Reshaping a minibinder for a DinB family protein

The target is a DinB family protein from Bacteroidota, possibly a single domain of it. Its binding site combines helices bearing aromatic, polar and charged side chains with neighbouring loops that offer both hydrophobic surface and hydrogen-bond partners.

Target sequence: METPQSSKLEIIIPAFRMHTQNFINVLDGISEEDALKRIDGKTNHIIWMAGNFVNVRYGMGYILGLPDLDPYQDFFFMGKTLDENFAYPTIKELKDSFHAISPKVYQKLLEATDEQLAEIFKIDMNISFIKENKLNFIGMCIGREDYLCGQMGLMRRLLDYSGMKYDVNYEIRY

Starting binder, 69 residues: MTKAEELEKAFKEVEPKLSDIQKSGIKSQIERLKNGEPPNPHFVPFFPMFFGDDLSDEEIYEFARVLRE

The two are predicted to dock like this:
Amino acid sequence: METPQSSKLEIIIPAFRMHTQNFINVLDGISEEDALKRIDGKTNHIIWMAGNFVNVRYGMGYILGLPDLDPYQDFFFMGKTLDENFAYPTIKELKDSFHAISPKVYQKLLEATDEQLAEIFKIDMNISFIKENKLNFIGMCIGREDYLCGQMGLMRRLLDYSGMKYDVNYEIRY
Amino acid sequence: MTKAEELEKAFKEVEPKLSDIQKSGIKSQIERLKNGEPPNPHFVPFFPMFFGDDLSDEEIYEFARVLRE
Repeated sequence: METPQSSKLEIIIPAFRMHTQNFINVLDGISEEDALKRIDGKTNHIIWMAGNFVNVRYGMGYILGLPDLDPYQDFFFMGKTLDENFAYPTIKELKDSFHAISPKVYQKLLEATDEQLAEIFKIDMNISFIKENKLNFIGMCIGREDYLCGQMGLMRRLLDYSGMKYDVNYEIRY
Repeated sequence: MTKAEELEKAFKEVEPKLSDIQKSGIKSQIERLKNGEPPNPHFVPFFPMFFGDDLSDEEIYEFARVLRE
């Protein structure tokens, strides 16, 4: 496994790589029909959760200076959800976007310097113990990925699938 | 209506179900708009992460519409 330029990312790199595997594993075997089910009308569905995971990968890229825009941000954020002909992206489409952005983010994480990671990055959430810099918001993005995997793992069991597995595909190197 | 007033209206619709941190984030955007400033350009990309679990798709849409330039 490649070593990041900044020692501050040494634990982030393995987490990022394992979360790539977790995204694949947590979606494995789920039908498109089941991925759109909400439990008792109380939860988001798996497509929303996976869409947010993809959006988080684009968000890390944004923090690190990538120009790539999440192609589904408008579906989940900007109004296609109000169209009565609305169709969520499929699991396949989300996987395609995930695998398009994730290697670019991985490379940027490896290249990030201490100076870049210390740069001010304010989103105005006003959480007093979180210094508003790129490093801390990368860390929050990693945490969101764990949260989403936890939610999707529970949804799998509620939909009569096995829980999320920790299999590794060693051909994926990001 | 001004954009500040639109954002205040959307905020009041959802305020009872928001945490103090979520309220603080939106209030910061309202204050920026009242001072003639645009919303923080970094706030919008992370809105789904901080609010998406608590808002309906329609509620998210209303905030996104107002928070865009």

Nothing here is measured; every structure and outcome is a computed prediction. Mutations always refer to the binder, and each trial is built on and compared with the current lead, initially the starting design.

1. Binder Phe51 rests on target Met125, while binder Asp53 forms a salt bridge with target Arg144 and touches Tyr147. Is it correct to say that F51V with D53S outperforms the current lead? No, it is predicted to underperform, and the lead stays. The variant has no reliable placement, so its contacts are unknown. Shrinking a hydrophobic side chain and removing a charge partner could each contribute.

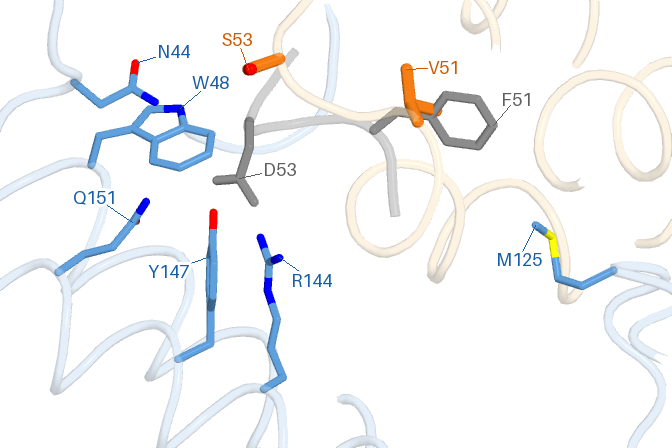
F51V and D53S near target Met125, Arg144 and Tyr147, with old side chains gray, new ones orange and target residues blue. Each close-up shows one of several predicted models, with close polar atoms joined by dashes; the text counts only contacts that most of the models share.

2. Binder Tyr61 lies against target Met78, Gly79 and Leu82; binder Arg65 has no lasting target contact. Do Y61M and R65K reduce affinity? No, predicted affinity seems steady, and the lead is unchanged. Met61 keeps the same partners and adds target Thr81, while Lys65 stays unengaged. A flexible hydrophobic chain apparently covers this loop about as well as a ring.

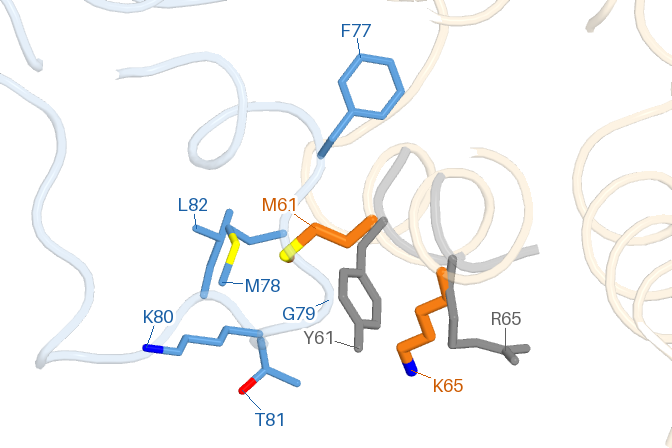
Y61M and R65K, with the target stretch from Phe77 to Leu82.

3. F51L replaces the ring on target Met125, and I60V shortens a side chain touching target Phe77. What is the expected affinity change? A large decrease, so neither is kept. No dependable bound arrangement emerges. Both mutations preserve hydrophobic character, which suggests that size or shape also matters at one or both positions.

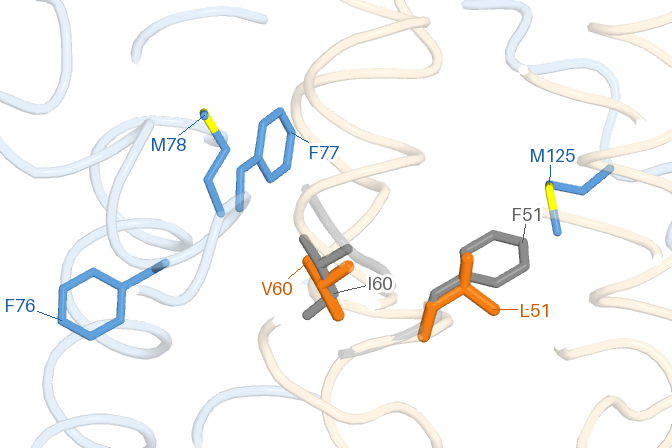
F51L and I60V, with target Phe76, Phe77, Met78 and Met125.

4. Binder Phe50 sits among target Ile123, Met125 and Met140, and binder Asp57 hydrogen-bonds to target Tyr88. If built, would a variant with F50I and D57L beat the current lead? Probably not; it is predicted to fall short and is dropped. Ile50 only grazes target Ile123, and Leu57 trades the hydrogen bond for contact with target Trp48. Binder His42 and Phe51 also lose contacts, so looser packing and the missing polar bond are both plausible causes.

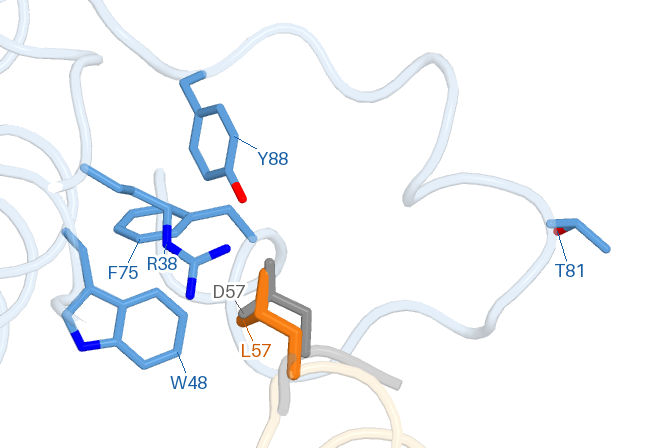
D57L among target Arg38, Trp48 and Tyr88.

5. Binder Ser24 hydrogen-bonds to target Asn126, and binder Ala64 touches target Phe77 and Met78. Is it correct to say that S24A with A64L binds better than the current lead? No, predicted performance is on par, and the pair is not adopted. Leu64 touches only target Met78, and binder positions 24 and 28 both lose their bonds to target Asn126. Those bonds may be dispensable, or the larger leucine may offset their loss.

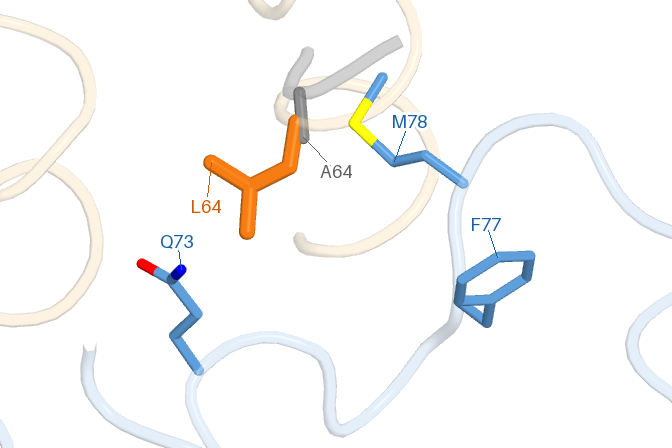
A64L beside target Gln73, Phe77 and Met78.

6. F51I changes the residue on target Met125, and D53Y replaces the acid beside target Arg144 and Tyr147. Do they reduce affinity? Yes, predicted affinity falls sharply, and the lead stands. The bound position is too uncertain to assign contacts. Isoleucine may be a poor substitute for the flat ring, and tyrosine cannot supply the salt bridge.

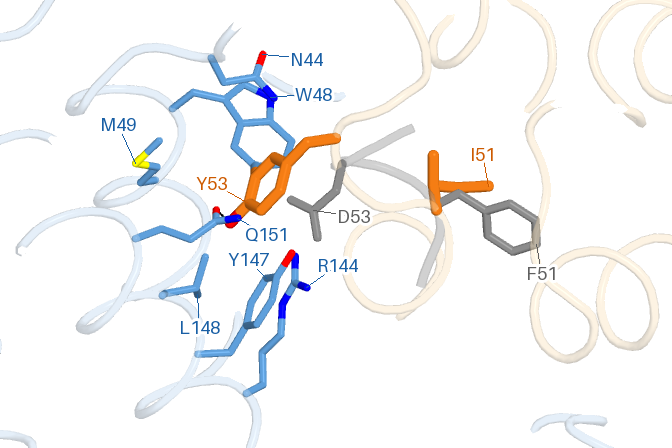
F51I and D53Y, with target Arg144, Tyr147 and Gln151.

7. D53Q puts a neutral amide in place of the acid paired with target Arg144, while R65K alters a residue with no regular partner. What is the expected affinity change? A decrease, so both are set aside. Gln53 touches target Trp48 and hydrogen-bonds to target Gln151, leaving its former partners. Since R65K also appears in the neutral trial 2, the lost salt bridge is the likelier cause.

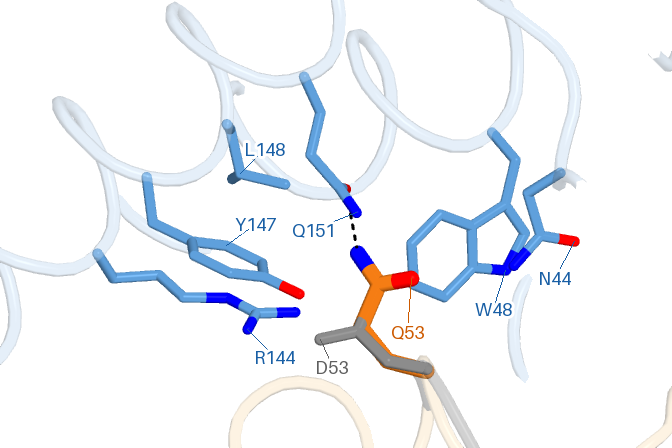
D53Q among target Trp48, Arg144, Tyr147 and Gln151.

8. Binder Ser28 touches target Asp124 and hydrogen-bonds to Asn126; binder Glu62 makes no persistent contact. Would a variant with S28K and E62R beat the current lead? Most likely, yes: it is predicted to bind better and becomes the lead. Lys28 still touches target Asp124, Arg62 remains free, and the bonds from binder positions 24 and 28 to target Asn126 disappear. The contacts do not explain the gain, though added positive charge may suit the target's acidic residues.

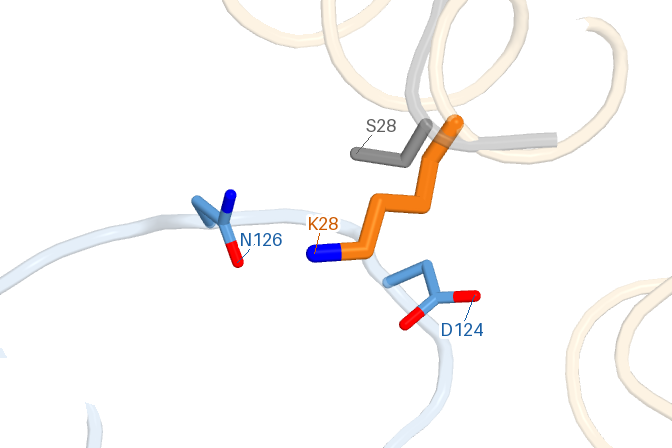
S28K beside target Asp124 and Asn126.

9. F50Y adds a hydroxyl to the ring among target Ile123, Met125 and Met140, and D53I replaces the partner of target Arg144. Is it correct to say that this variant outperforms the current lead? No, it is predicted to do far worse and is discarded. Tyr50 keeps the same neighbours, while Ile53 touches target Tyr147 without a salt bridge. The missing charge pair, a hydroxyl in hydrophobic surroundings, or both may be responsible.

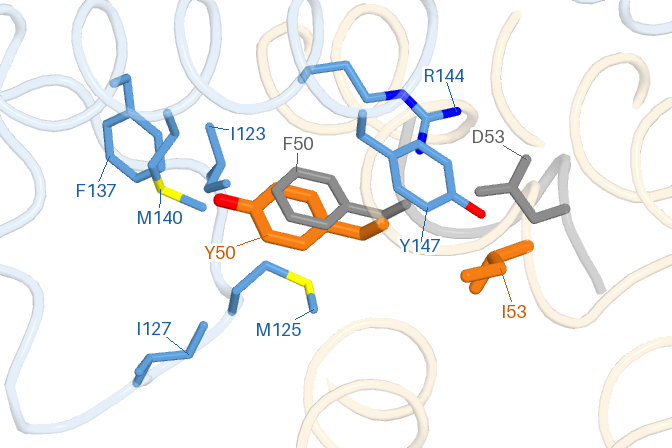
F50Y and D53I, with target Ile123, Met125, Met140, Arg144 and Tyr147.

10. In the current lead, binder Pro48 and Ala64 both touch target Phe77. Do P48W and A64L reduce affinity? No, predicted affinity rises greatly, and both are carried forward. The binder's new Trp48 lies against target Trp48, Gly51, Asn52, Asn55, Phe76 and Phe77, while Leu64 meets target Gln73 and Phe77. Binder Asp57 and Tyr61 also close in on target Phe77. The broad indole probably fills space that proline leaves empty, although leucine may share the credit.

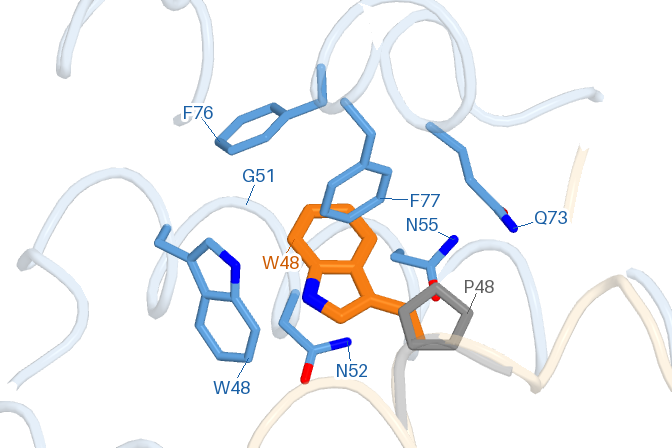
P48W among target Trp48, Gly51, Asn52, Asn55, Phe76 and Phe77.

11. Binder Lys28 lies against target Asp124, and binder Ile60 against target Phe77. What affinity change is expected from K28L with I60E? A large decrease, leaving the lead in place. Leu28 retains its neighbour, but Glu60 finds no stable partner, and the binder shifts, losing its His42 hydrogen bond and Pro45 contact with target Tyr62. An acid probably suits the aromatic patch poorly, and removing the positive charge beside target Asp124 may add to the cost.

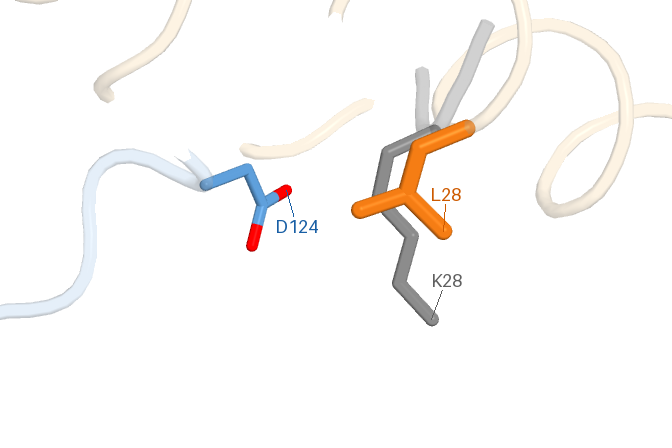
K28L next to target Asp124.

12. Binder Arg62 has no consistent target contact, while binder Leu64 touches target Gln73 and Phe77. Would reverting both, with R62E and L64A, beat the current lead? Probably not; predicted binding falls far short, so Arg62 and Leu64 stay. Glu62 is unengaged, Ala64 touches only target Phe77, and binder Asp57 loses contact with that ring. These modest changes hardly explain so large a drop, and longer-range charge effects may contribute.

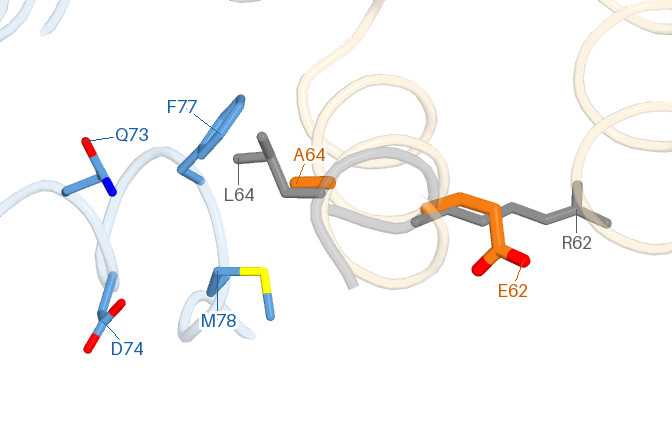
R62E and L64A, with target Gln73, Asp74, Phe77 and Met78.

13. Binder His42 hydrogen-bonds to target Tyr62 and lies along Phe121 to Ile123; binder Phe46 nestles among target Gly59, Tyr62, Ile63, Phe121 and Cys141. Is it correct to say that H42Q with F46H improves on the current lead? No, it is predicted to underperform and is not kept. Gln42 bonds to the backbone of target Lys122, but neither new residue reaches target Tyr62, and His46 also loses target Cys141. This largely hydrophobic patch may disfavor the more polar pair.

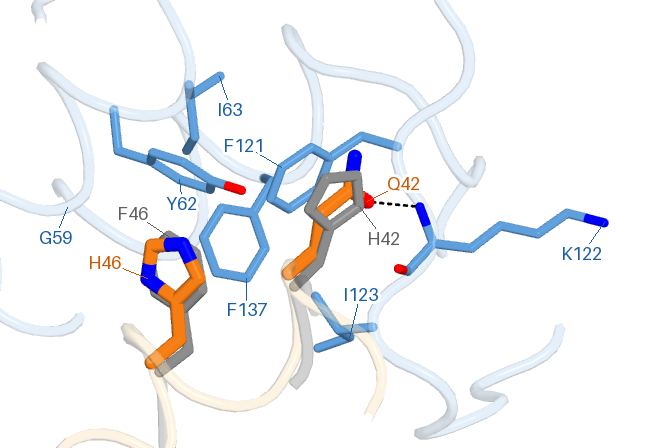
H42Q and F46H among target Gly59, Tyr62, Ile63, Phe121 and Lys122.

14. Binder Trp48 spans the target surface from Trp48 and Asn55 to Phe77, and binder Tyr61 touches target Phe77, Met78 and Leu82. Do W48E and Y61F reduce affinity? Yes, modelled affinity decreases, and the lead holds. Glu48 contacts only target Gln73, with a hydrogen bond, while Phe61 meets target Phe77 and Phe86. The new bond probably cannot replace the indole's broad packing, though the rearrangement at position 61 may also count.

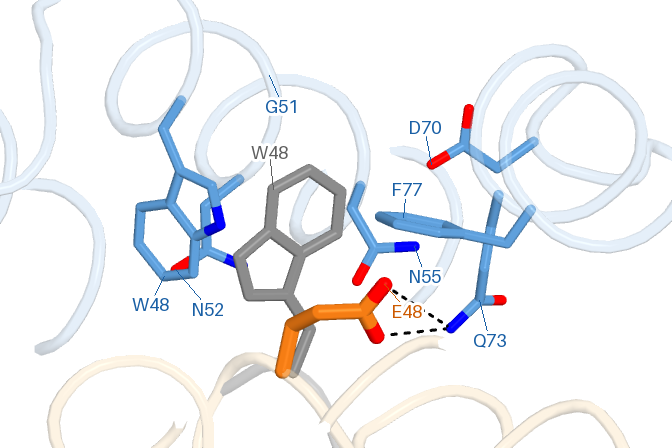
W48E near target Trp48, Asn52, Asn55, Gln73 and Phe77.

15. I21S changes a residue resting on target Met125 and Ile127, and W48P restores proline where the indole meets target Trp48 and its neighbours. What is the expected affinity change? A large decrease, so neither goes forward. Ser21 merely brushes the target loop, and Pro48 reaches only target Phe77. Hydrophobic coverage shrinks in separate places, and either loss could drive the result.

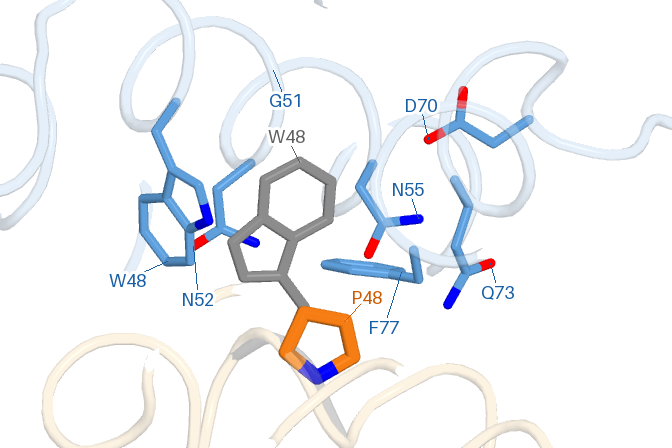
W48P near target Trp48, Gly51, Asn55 and Phe77.

16. Binder His42 bonds to target Tyr62 and touches Phe121 to Ile123, while binder Pro45 leans on the same tyrosine. Would H42P with P45V beat the current lead? Most likely, yes; predicted binding improves, making this the new lead. Pro42 fits against target Tyr62, Phe121 and Ile123 without the hydrogen bond. Val45 touches target Tyr62, though binder Phe46 no longer does. With no new partners to explain the gain, one possibility is that proline is better tolerated nearer the start of this helix.

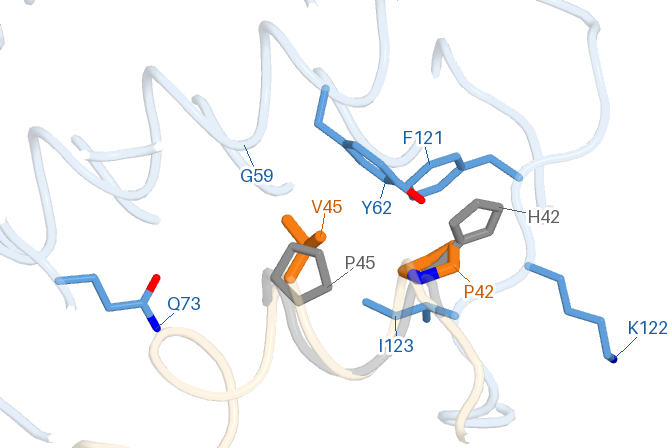
H42P and P45V, with target Tyr62, Phe121, Lys122 and Ile123.

17. Binder Phe43 rests on target Met125. Binder Asp57 now forms a salt bridge with target Arg38, hydrogen-bonds to target Trp48 and Tyr88, and touches target Phe77. Is it correct to say that F43Y with D57V outperforms the current lead? No, it is predicted to bind far more weakly and is rejected. Tyr43 only skims target Ile123 and Asp124, Val57 touches target Trp48 and Lys80, and binder Phe51 leaves target Met125. Both the broken polar network and the reduced packing on methionine are plausible causes.

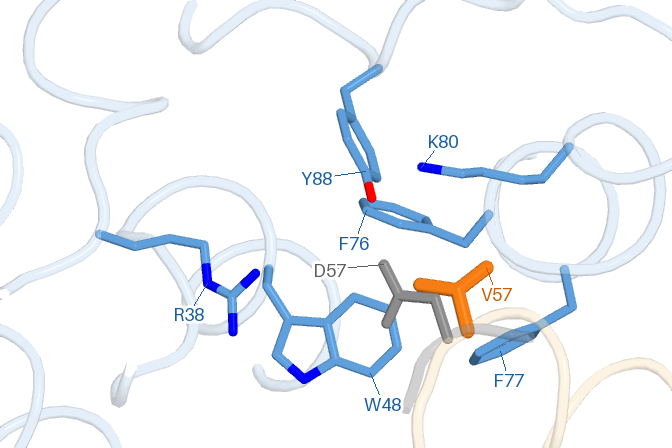
D57V among target Arg38, Trp48, Phe77, Lys80 and Tyr88.

The best design overall comes from trial 16. It carries S28K, H42P, P45V, P48W, E62R and A64L, has a confidently modelled interface, and is predicted to bind far better than the start.

Final sequence: MTKAEELEKAFKEVEPKLSDIQKSGIKKQIERLKNGEPPNPPFVVFFWMFFGDDLSDEEIYRFLRVLRE

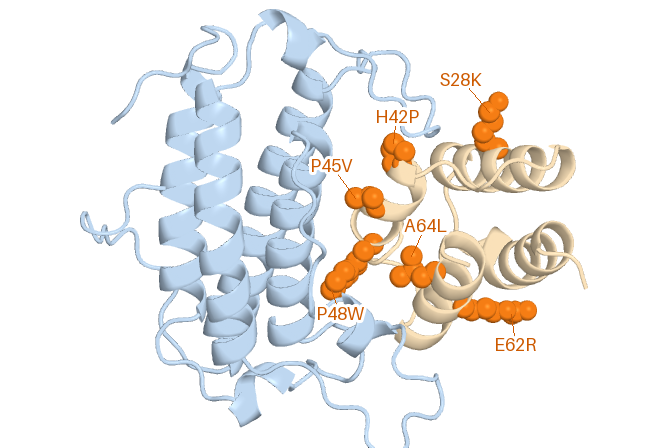
The final complex, with the target pale blue, the binder pale orange and side chains that differ from the start as orange spheres.

The predictions favor broad hydrophobic coverage of this target, though mutations made in pairs leave individual contributions uncertain. Around target Phe77, they favor tryptophan at binder position 48, reaching across to target Trp48 and Asn55, supported by binder Ile60 and Leu64. Position 61 appears to accept tyrosine or methionine. Along the target loop from Phe121 to Ile127 and the adjoining helices, they favor binder Ile21 and phenylalanines at 43, 46, 50 and 51, with compact, nonpolar Pro42 and Val45 against target Tyr62.

They also favor well-placed charges: binder Asp53 opposite target Arg144, binder Asp57 beside target Arg38, Trp48 and Tyr88, and the binder's basic pair Lys28 and Arg62. Hydrogen bonds to target Asn126 and Tyr62 seem more negotiable. The changes to avoid, according to these predictions, are neutralizing either aspartate, shrinking the interface phenylalanines or making them more polar, and putting small or acidic side chains where binder Ile21, Trp48 and Ile60 cover the target.